Our target was an acylphosphatase from Cyclonatronum, a member of a family of small enzymes that hydrolyze acyl phosphates. The site we will look at took in one helix and the strands beside it.

The target sequence: MNKELSIATAARVKVEGRVQGVGFRYFVYRFAKRNDITGWVRNLDDGSVEAHFEGPEQKIGQIIQLCHEGPVGSNVKKVSVEEKQPTHQWDEFSFRYE

The starting binder, an antibody Fv: VH: QVQLVESGGGVVQPGRSLRLSCAASGFTFSDYSMHWVRQTPDRGLEWVAIIRRNGSNKFYADSVKGRFTISRDNYKNTLYLQMNSLRAEDTAVYFCARNPDSYSPNRVPAYWGQGTLVTVSS VL: DIQMTQSPSTLSASVGDRVTITCRASQSVYSYLAWYQQKPGKAPKLLIYKASTLQTGVPSRFSGSGSGTEFTLTISGLQPDDFVTYYCLQSLILDTFGQGTKVEIK

The predicted pose of the binder on its target:
Amino acid sequence: MNKELSIATAARVKVEGRVQGVGFRYFVYRFAKRNDITGWVRNLDDGSVEAHFEGPEQKIGQIIQLCHEGPVGSNVKKVSVEEKQPTHQWDEFSFRYE
Amino acid sequence: QVQLVESGGGVVQPGRSLRLSCAASGFTFSDYSMHWVRQTPDRGLEWVAIIRRNGSNKFYADSVKGRFTISRDNYKNTLYLQMNSLRAEDTAVYFCARNPDSYSPNRVPAYWGQGTLVTVSS
Amino acid sequence: DIQMTQSPSTLSASVGDRVTITCRASQSVYSYLAWYQQKPGKAPKLLIYKASTLQTGVPSRFSGSGSGTEFTLTISGLQPDDFVTYYCLQSLILDTFGQGTKVEIK
């Protein structure tokens, strides 16, 4: 872990399992808002949750591990992660419905 | 002071089952995620499974998925590994392990038991 | 799945030497990399987690660095008890160990 400001990075994440209707998006949202993570989270039609995270490197790792854990009542079966370059397109972390 | 003691290993034929136990003491068992890790001389260390502290999420290596089940009894401070449909390649020393602290999402095996030997041979 | 490759497989050194062991991941694991030491007949011992955080009770001659896909364990001033096997572990997505590095005298 860097002892000063960490390097910004980004990740696209897809979470499969029983992950919709269990508070998953809010679970992710709360962590993102507290940890300087911008981007979005949404439900996909196939029953999965998709997210885009941009922020400090160590916090991106933490939110990926949180996605793997999931909230109480969820059953996470798979987390797919694609590393991305940060684009700085987002000023906040939000829900996306598209 | 953290103590983890595995038991239940032995020699079994392929296709049979074994249940391993890991008795925990010296810490608040229910606060920690727990791991099973196995080791052979030729393949080294292989992570097998993790169970979260509340038992809600369980994860398995692909090599054991569908055959092994991790579970815990937080009242008895005991971690279990039910191993079904055993194969020769499951022959290994099996360790249970605890993560470094209860507050970290980082779930690496930090404190280990002594291991119990499982031998699967005809 | 994430594959972890350690190098070298075997390393020869003398007491007092400074050595490095490298671990490479097939995709970024960010800082979620740990290092273990294992003496013959014993369980592995956690040395470092989160790439560079020293586990409680581990001597300061052990240090870790790196992020993303490439990580190093450095042992400064090898002691007699350090001539054993070392493993890396990624812990971002489940857990995957490297194949190990044996540190030998001479």
């Amino acid at each position: 872990m860097n002892k000063e400001l960490s390097i910004a990075t980004a990740a696209r994440v897809k979470v499969e399992g029983r992950v919709q209707g269990v508070g998953f998006r809010y679970f992710v949202y709360r962590f993102a808002k507290r940890n300087d993570i911008t981007g979005w989270v949404r439900n996909l039609d196939d029953g999965s949750v998709e997210a885009h995270f941009e922020g400090p490197e160590q916090k991106i790792g933490q939110i990926i591990q949180l996605c793997h854990e999931g909230p109480v009542g969820s059953n996470v079966k798979k987390v797919s992660v694609e590393e991305k370059q940060p684009t700085h397109q987002w000023d906040e972390f939000s829900f996306r419905y598209e | 002071q953290v103590q983890l003691v595995e038991s239940g290993g032995g020699v079994v034929q392929p296709g049979r089952s074994l249940r391993l136990s890991c008795a925990a003491s010296g810490f608040t068992f229910s606060d920690y995620s727990m791991h099973w890790v196995r080791q052979t001389p030729d393949r080294g260390l292989e992570w097998v499974a993790i169970i979260r502290r509340n038992g809600s999420n369980k994860f398995y290596a692909d090599s054991v998925k569908g055959r092994f089940t991790i579970s815990r009894d937080n009242y008895k401070n005991t971690l279990y590994l039910q191993m079904n449909s055993l194969r020769a390649e499951d022959t290994a020393v099996y360790f249970c392990a605890r993560n470094p602290d209860s507050y970290s999402p980082n779930r690496v095996p930090a404190y280990w038991g002594q291991g119990t030997l499982v031998t699967v041979s005809s | 799945d994430i594959q972890m490759t350690q190098s070298p497989s075997t390393l020869s050194a003398s007491v007092g030497d400074r050595v490095t062991i490298t671990c490479r991941a097939s995709q970024s694991v960010y800082s979620y990399l740990a290092w273990y030491q294992q003496k013959p007949g014993k369980a592995p011992k956690l040395l470092i987690y989160k790439a560079s955080t020293l586990q409680t009770g581990v001597p300061s001659r052990f240090s870790g660095s790196g992020s993303g896909t490439e990580f190093t364990l450095t042992i400064s001033g090898l002691q007699p008890d350090d001539f054993v096997t070392y493993y890396c572990l990624q812990s971002l997505i489940l857990d995957t160990f490297g194949q190990g590095t044996k540190v030998e005298i001479k």

Numbering runs sequentially along each chain. Binder residues are marked heavy-chain or light-chain, and the partners they touch belong to the target. Every structure and outcome here is a model's prediction, and experiments might tell a different story.

The starting design, which had no reliable placement on the target, served as the current lead. The first trial made light-chain Ser31Trp in CDR-L1, where the serine had no assignable partner. In simulations, the variant was predicted to bind less favorably than the current lead. It too lacked a trustworthy pose, so contacts could not explain the result.

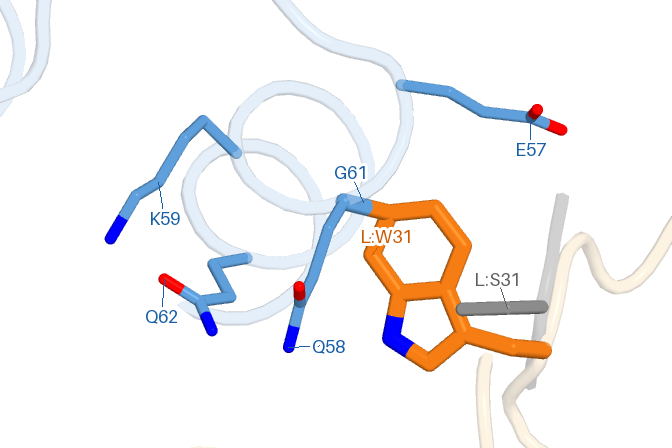
Light-chain Ser31Trp near the target's Glu57, Gln58 and Gln62, with the old side chain gray, the new one orange and target residues blue. Here and below, any dashes link polar atoms that lie close in one sampled model; the text follows the consensus of the predictions, so the two can differ.

Next came heavy-chain Phe59Glu in CDR-H2, replacing a ring whose contacts were likewise unknown. Computationally, this binder compared unfavorably with the current lead. Its placement remained uncertain, which told us little about the glutamate itself.

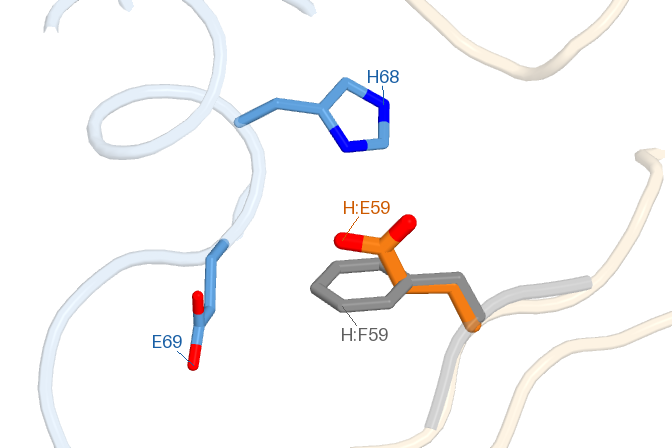
Heavy-chain Phe59Glu near the target's His68 and Glu69, with the old binder overlaid on the new pose.

Light-chain Tyr32Arg put a positive charge in place of a CDR-L1 tyrosine with no established contacts. Adopting it, the model predicted, would leave the target more weakly held. Again there was no dependable interface to interpret.

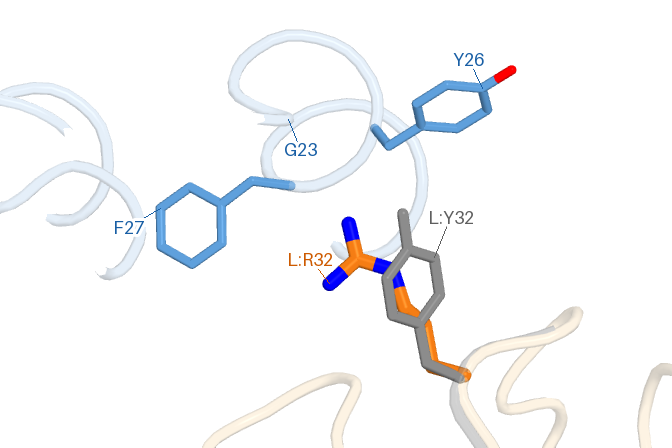
Light-chain Tyr32Arg near the target's Gly23, Tyr26 and Phe27, with the old binder overlaid on the new pose.

Light-chain Tyr30Ile exchanged another CDR-L1 tyrosine, also without known partners, for a branched aliphatic side chain. Predicted binding went down. The pose stayed unresolved, and the starting design remained the current lead.

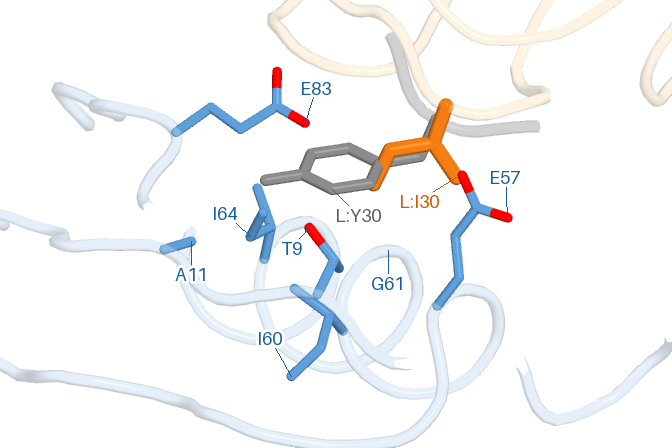
Light-chain Tyr30Ile near the target's Ala11, Glu57, Ile60 and Ile64.

In the same loop, light-chain Ser28Arg lengthened a serine that had no defined contacts. The simulated complex was more favorable than that of the current lead, and the change was kept. Now there was a credible pose, with the arginine forming salt bridges to the target's Glu57 and Glu83 and lying against the latter. A long, positive side chain probably anchored the loop by spanning this acidic pair, one on the helix and one on a strand.

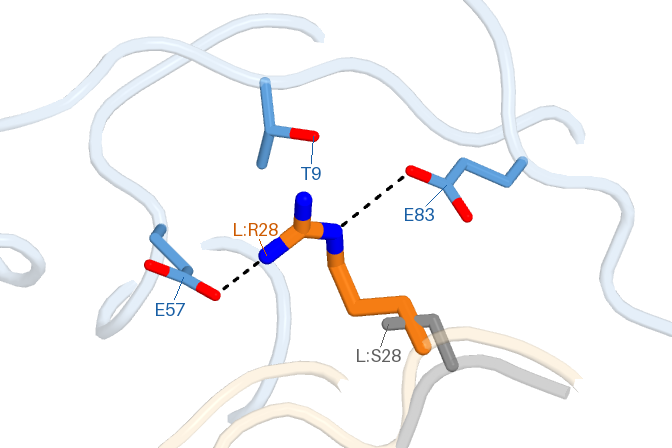
Light-chain Ser28Arg with the target's Thr9, Glu57 and Glu83.

Heavy-chain Phe59Glu was then tried on this background, where the phenylalanine rested against the target's Val76 and Lys77. By computation, the variant bound more favorably and became the current lead. The glutamate hydrogen-bonded to His68, heavy-chain Arg53 gained a salt bridge to Glu69, and heavy-chain Asn57 and Pro105 added packing, although heavy-chain Arg107 lost its hydrogen bond to Gln65 and light-chain Ile93 left Val81. The same change had lost earlier, so its value apparently depended on the light-chain anchor being in place.

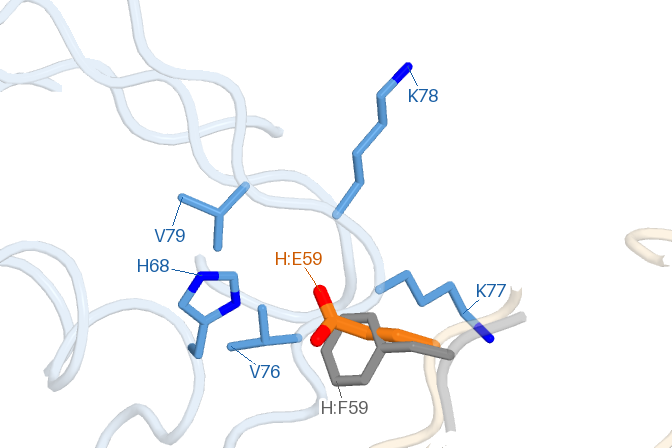
Heavy-chain Phe59Glu with the target's His68, Val76 and Lys77.

Light-chain Ser31Trp also returned, at a serine that made no lasting contact in this pose. With it, the target was expected to be held far more weakly, and the change was dropped. The tryptophan reached Gln58, but heavy-chain Pro105 came away from Leu66. The bulky ring may have disturbed how the binder sat along the helix.

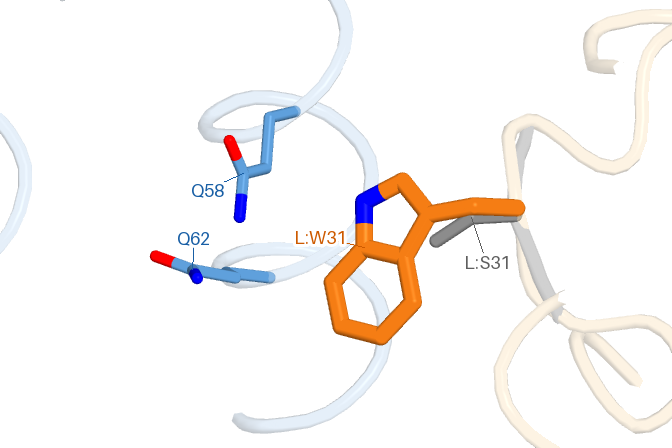
Light-chain Ser31Trp with the target's Gln58 and Gln62.

Heavy-chain Glu59Arg reversed the charge of the residue hydrogen-bonded to the target's His68. Modelled binding fell, so the glutamate stayed. The arginine only grazed His68 and Glu69, and the pose moved. Heavy-chain Arg52 took over the Glu69 salt bridge from heavy-chain Arg53, while heavy-chain Asn57 lost its hold on Asn75 and the Glu69 backbone. An acceptor seemed to suit His68 better than another positive charge in an arginine-rich loop.

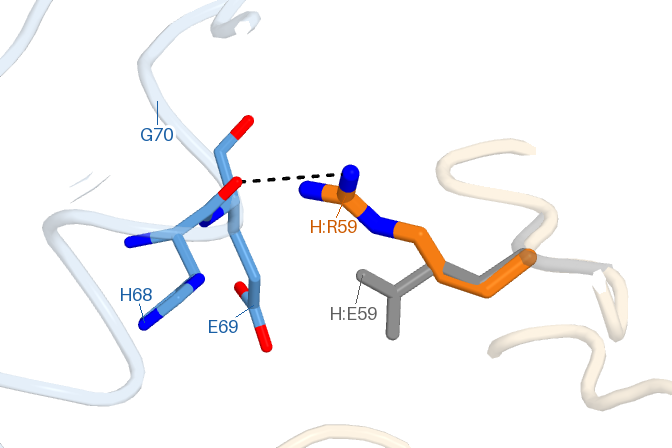
Heavy-chain Glu59Arg near the target's His68 and Glu69, with the old binder overlaid on the new pose.

Light-chain Tyr32Gln replaced a ring that lay against the target's Gly61 and Gln65 and hydrogen-bonded to the Gln62 backbone. In simulations, this variant was predicted to bind far more favorably, and it became the current lead. The glutamine kept the packing without that hydrogen bond. Light-chain Tyr30 left Gly61 to lie against Ala10 and bond to its backbone, while heavy-chain Arg52 met Glu69 and light-chain Ile93 lost His68. A slimmer, neutral side chain plausibly let the loop settle more comfortably.

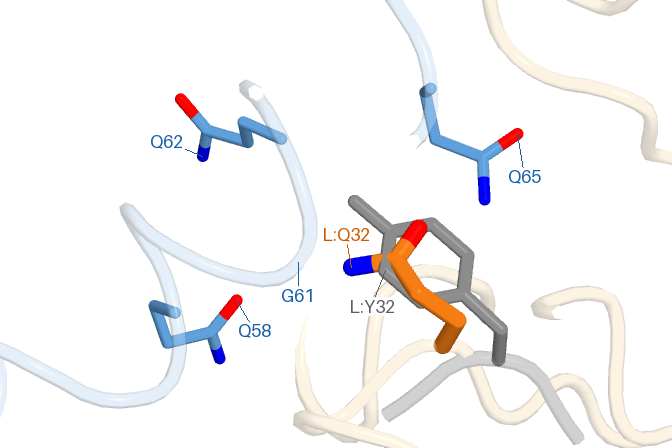
Light-chain Tyr32Gln with the target's Gly61, Gln62 and Gln65.

The next trial combined heavy-chain Arg107Trp + light-chain Ala51Phe. The arginine, in CDR-H3, had touched the target's Gln65 and His68 and hydrogen-bonded to the latter, while the alanine, in CDR-L2, had no steady partner. Computationally, the pair compared favorably with the current lead, and both were carried forward. The tryptophan covered Gln65 and Glu69 and bonded to the Gln65 backbone, and the phenylalanine met Gln58, whose bond to the light-chain Lys50 backbone was lost. Broad rings can lie well over long polar side chains, but neither change could be credited alone.

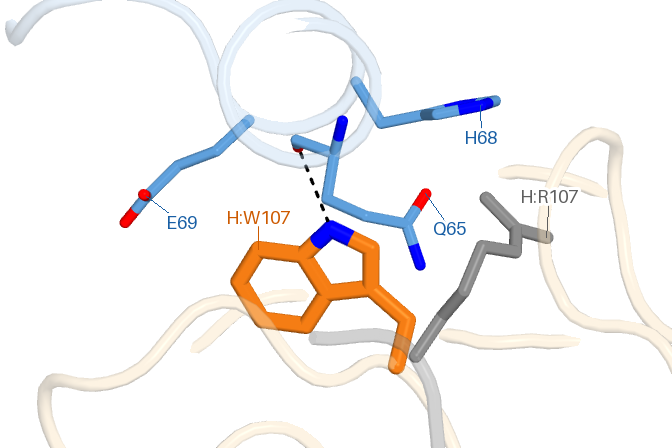
Heavy-chain Arg107Trp with the target's Gln65, His68 and Glu69.

Light-chain Arg28Asn changed the residue salt-bridged to the target's Glu57 and Glu83. Were it adopted, the predicted grip would weaken, so the arginine stayed. Asparagine still touched and hydrogen-bonded to Glu83, and light-chain Ser31 picked up a hydrogen bond to Glu57. Those neutral bonds apparently could not replace the arginine's charge and reach.

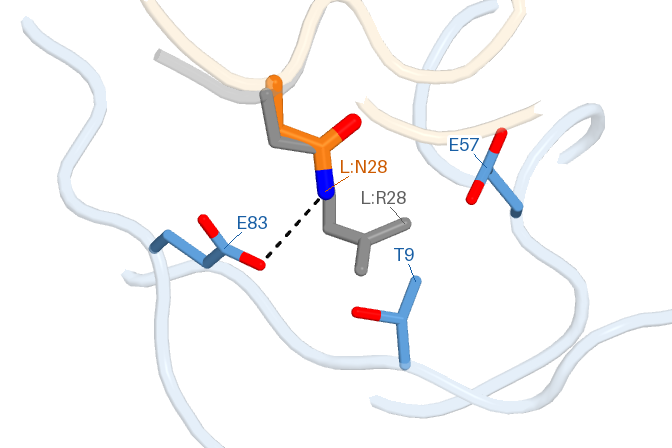
Light-chain Arg28Asn with the target's Thr9, Glu57 and Glu83.

Then came light-chain Ser31Pro + Ser91Pro. The first serine by now touched the target's Gln58, and the second, in CDR-L3, hydrogen-bonded through its backbone to Gln65. Computed binding dropped sharply, and the pair was discarded. The binder no longer had a reliable pose. Proline restricts the backbone and removes its amide hydrogen, so either loop, or both, may have been distorted.

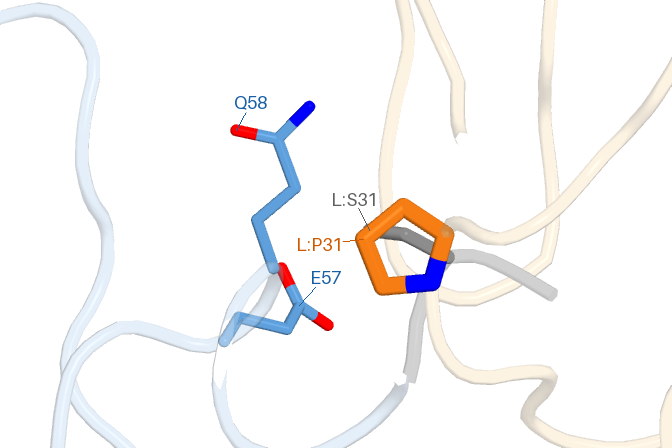
Light-chain Ser31Pro near the target's Glu57 and Gln58.

Heavy-chain Asn57Val altered a CDR-H2 residue that hydrogen-bonded to the backbone of the target's His68 and Glu69. The modelled variant was expected to bind less favorably than the current lead and was set aside. Valine merely brushed those residues and Ser74 through Val76, and heavy-chain Pro105 lost Gln65. The likely cost was a side chain unable to bond to the exposed backbone at the helix end.

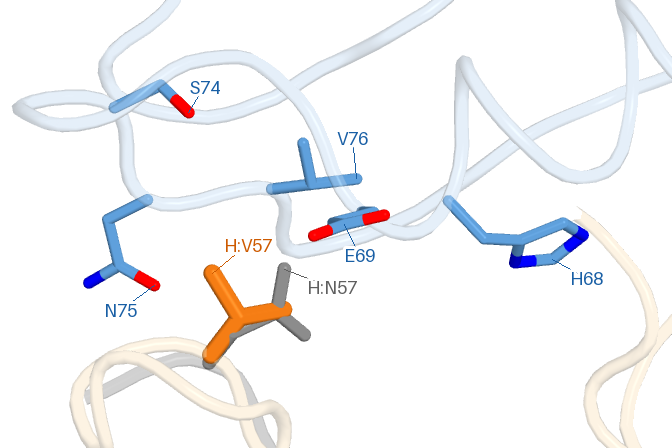
Heavy-chain Asn57Val with the target's His68, Glu69 and Ser74 through Val76.

Heavy-chain Asn57Arg + light-chain Leu92Arg changed that asparagine together with a CDR-L3 leucine, which sat against the target's Ile64 and bonded through its backbone to His68. The computed result was much less favorable, and neither was kept. The heavy-chain arginine retained only the Glu69 bond, while the light-chain one left Ile64 and moved its backbone bond to Gln65. Heavy-chain Arg52 and Glu59 both lost His68. Weakened contact around that histidine probably mattered, though the blame could not be divided.

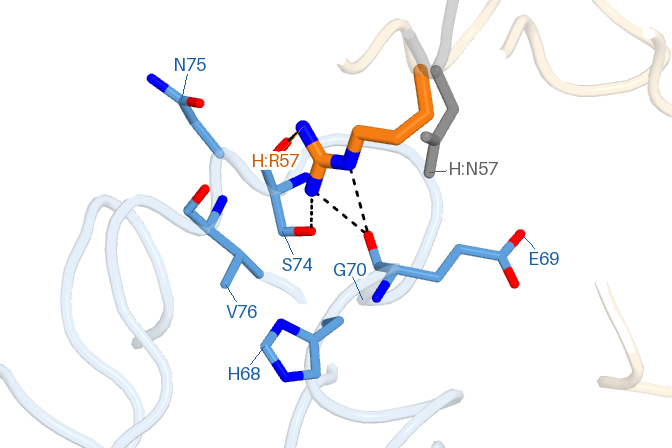
Heavy-chain Asn57Arg near the target's His68, Glu69 and Asn75, with the old binder overlaid on the new pose.

Heavy-chain Asn57Ile was another single change to the asparagine bonded to the target's His68 and Glu69 backbone. The model expected the target to be held more weakly, so the current lead stood. Isoleucine leaned on Glu69 without hydrogen bonding, and heavy-chain Arg52, Arg53 and Glu59 lost contacts with His68 or Glu69. The light chain gained some, but apparently too little to make up for the loosened polar network.

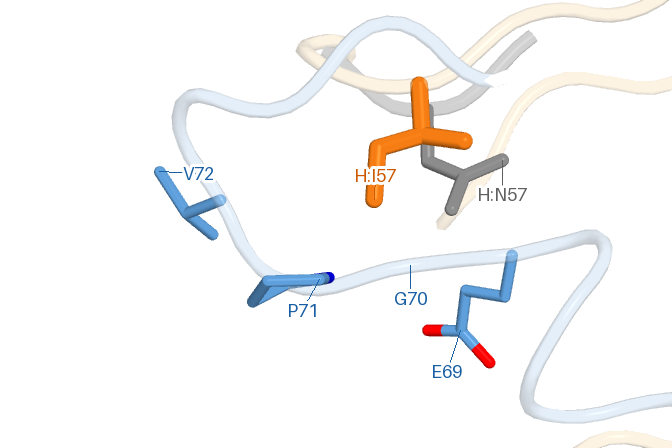
Heavy-chain Asn57Ile near the target's Glu69 through Val72, with the old binder overlaid on the new pose.

Heavy-chain Asn57His + light-chain Leu92Gly replaced the same backbone-bonding asparagine and the leucine on the target's Ile64. Predicted binding fell steeply, and the pair was not retained. No dependable pose remained. Histidine may not have matched the amide's geometry, and glycine both removed a hydrophobic side chain and added flexibility, but the trial could not separate these effects.

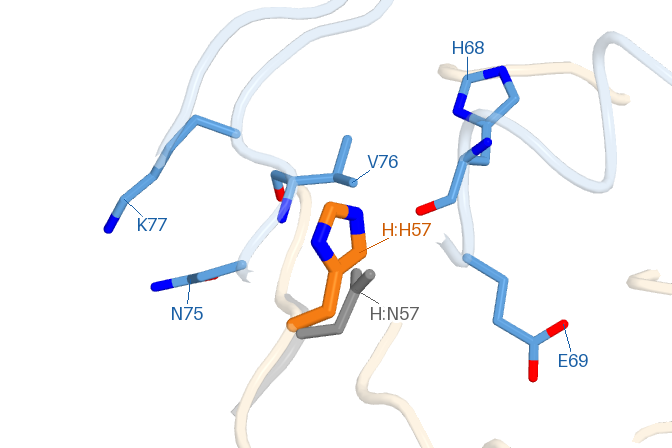
Heavy-chain Asn57His near the target's His68, Glu69 and Asn75, with the variant overlaid on the earlier design's pose.

Light-chain Ser31Gly removed the small side chain touching the target's Gln58. In simulations, the variant was predicted to bind about as favorably as the current lead, which stayed in place. Glycine made no persistent contact, suggesting that the serine contributed little and that this position mainly needed to stay out of the way.

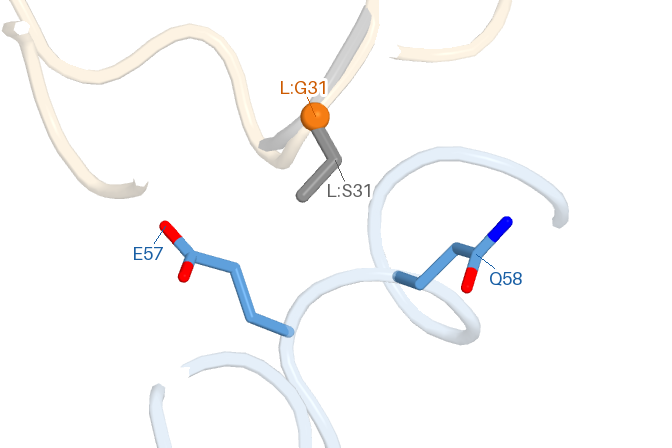
Light-chain Ser31Gly with the target's Glu57 and Gln58.

Light-chain Ile93Val shortened a CDR-L3 residue resting on the target's Val81. Computationally, it bound comparably to the current lead, and the isoleucine was retained. Valine kept the Val81 contact, so the extra carbon seemed dispensable.

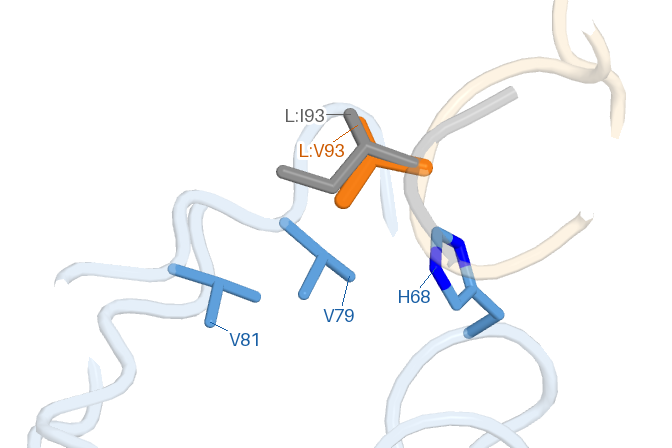
Light-chain Ile93Val with the target's His68, Val79 and Val81.

The best design overall therefore carried heavy-chain Phe59Glu + Arg107Trp and light-chain Ser28Arg + Tyr32Gln + Ala51Phe. It had a confidently modelled interface and was predicted to bind far better than the start.

Its sequence: VH: QVQLVESGGGVVQPGRSLRLSCAASGFTFSDYSMHWVRQTPDRGLEWVAIIRRNGSNKEYADSVKGRFTISRDNYKNTLYLQMNSLRAEDTAVYFCARNPDSYSPNWVPAYWGQGTLVTVSS VL: DIQMTQSPSTLSASVGDRVTITCRASQRVYSQLAWYQQKPGKAPKLLIYKFSTLQTGVPSRFSGSGSGTEFTLTISGLQPDDFVTYYCLQSLILDTFGQGTKVEIK

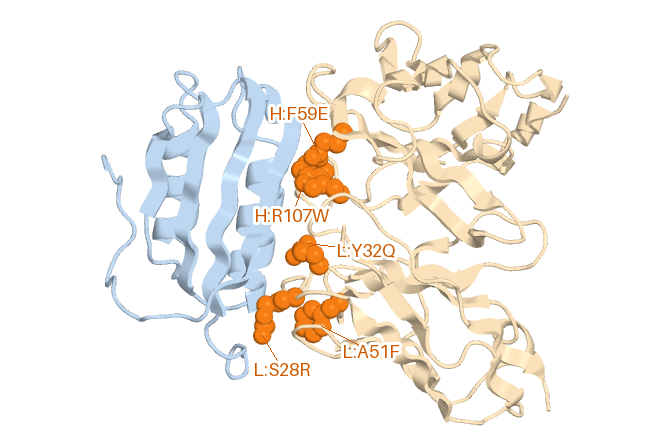
The final complex, with the target pale blue, the binder pale orange and the side chains that differ from the start as orange spheres.

So what did this target want? The predictions favored a binder secured at both ends of the helix. At one end, the target's Glu57 and Glu83 called for a long positive side chain, light-chain Arg28. At the other, His68 and Glu69 suited a polar network, with heavy-chain Glu59 accepting a hydrogen bond, heavy-chain Arg53 forming a salt bridge and the compact amide of heavy-chain Asn57 meeting the backbone.

Between those ends, the predictions favored a neutral light-chain Gln32 over Gly61 and Gln65, with light-chain Tyr30 reaching Ala10. Heavy-chain Trp107 and light-chain Phe51 helped as a pair. Light-chain Leu92 covered Ile64, though it was never tested alone, and either isoleucine or valine served at light-chain 93 against Val81.

The predictions argued against bulk at light-chain 31, a short neutral residue at light-chain 28, aliphatic residues at heavy-chain 57 and arginine at heavy-chain 59. They also disfavored paired prolines at light-chain 31 and 91, and replacing heavy-chain Asn57 and light-chain Leu92 together.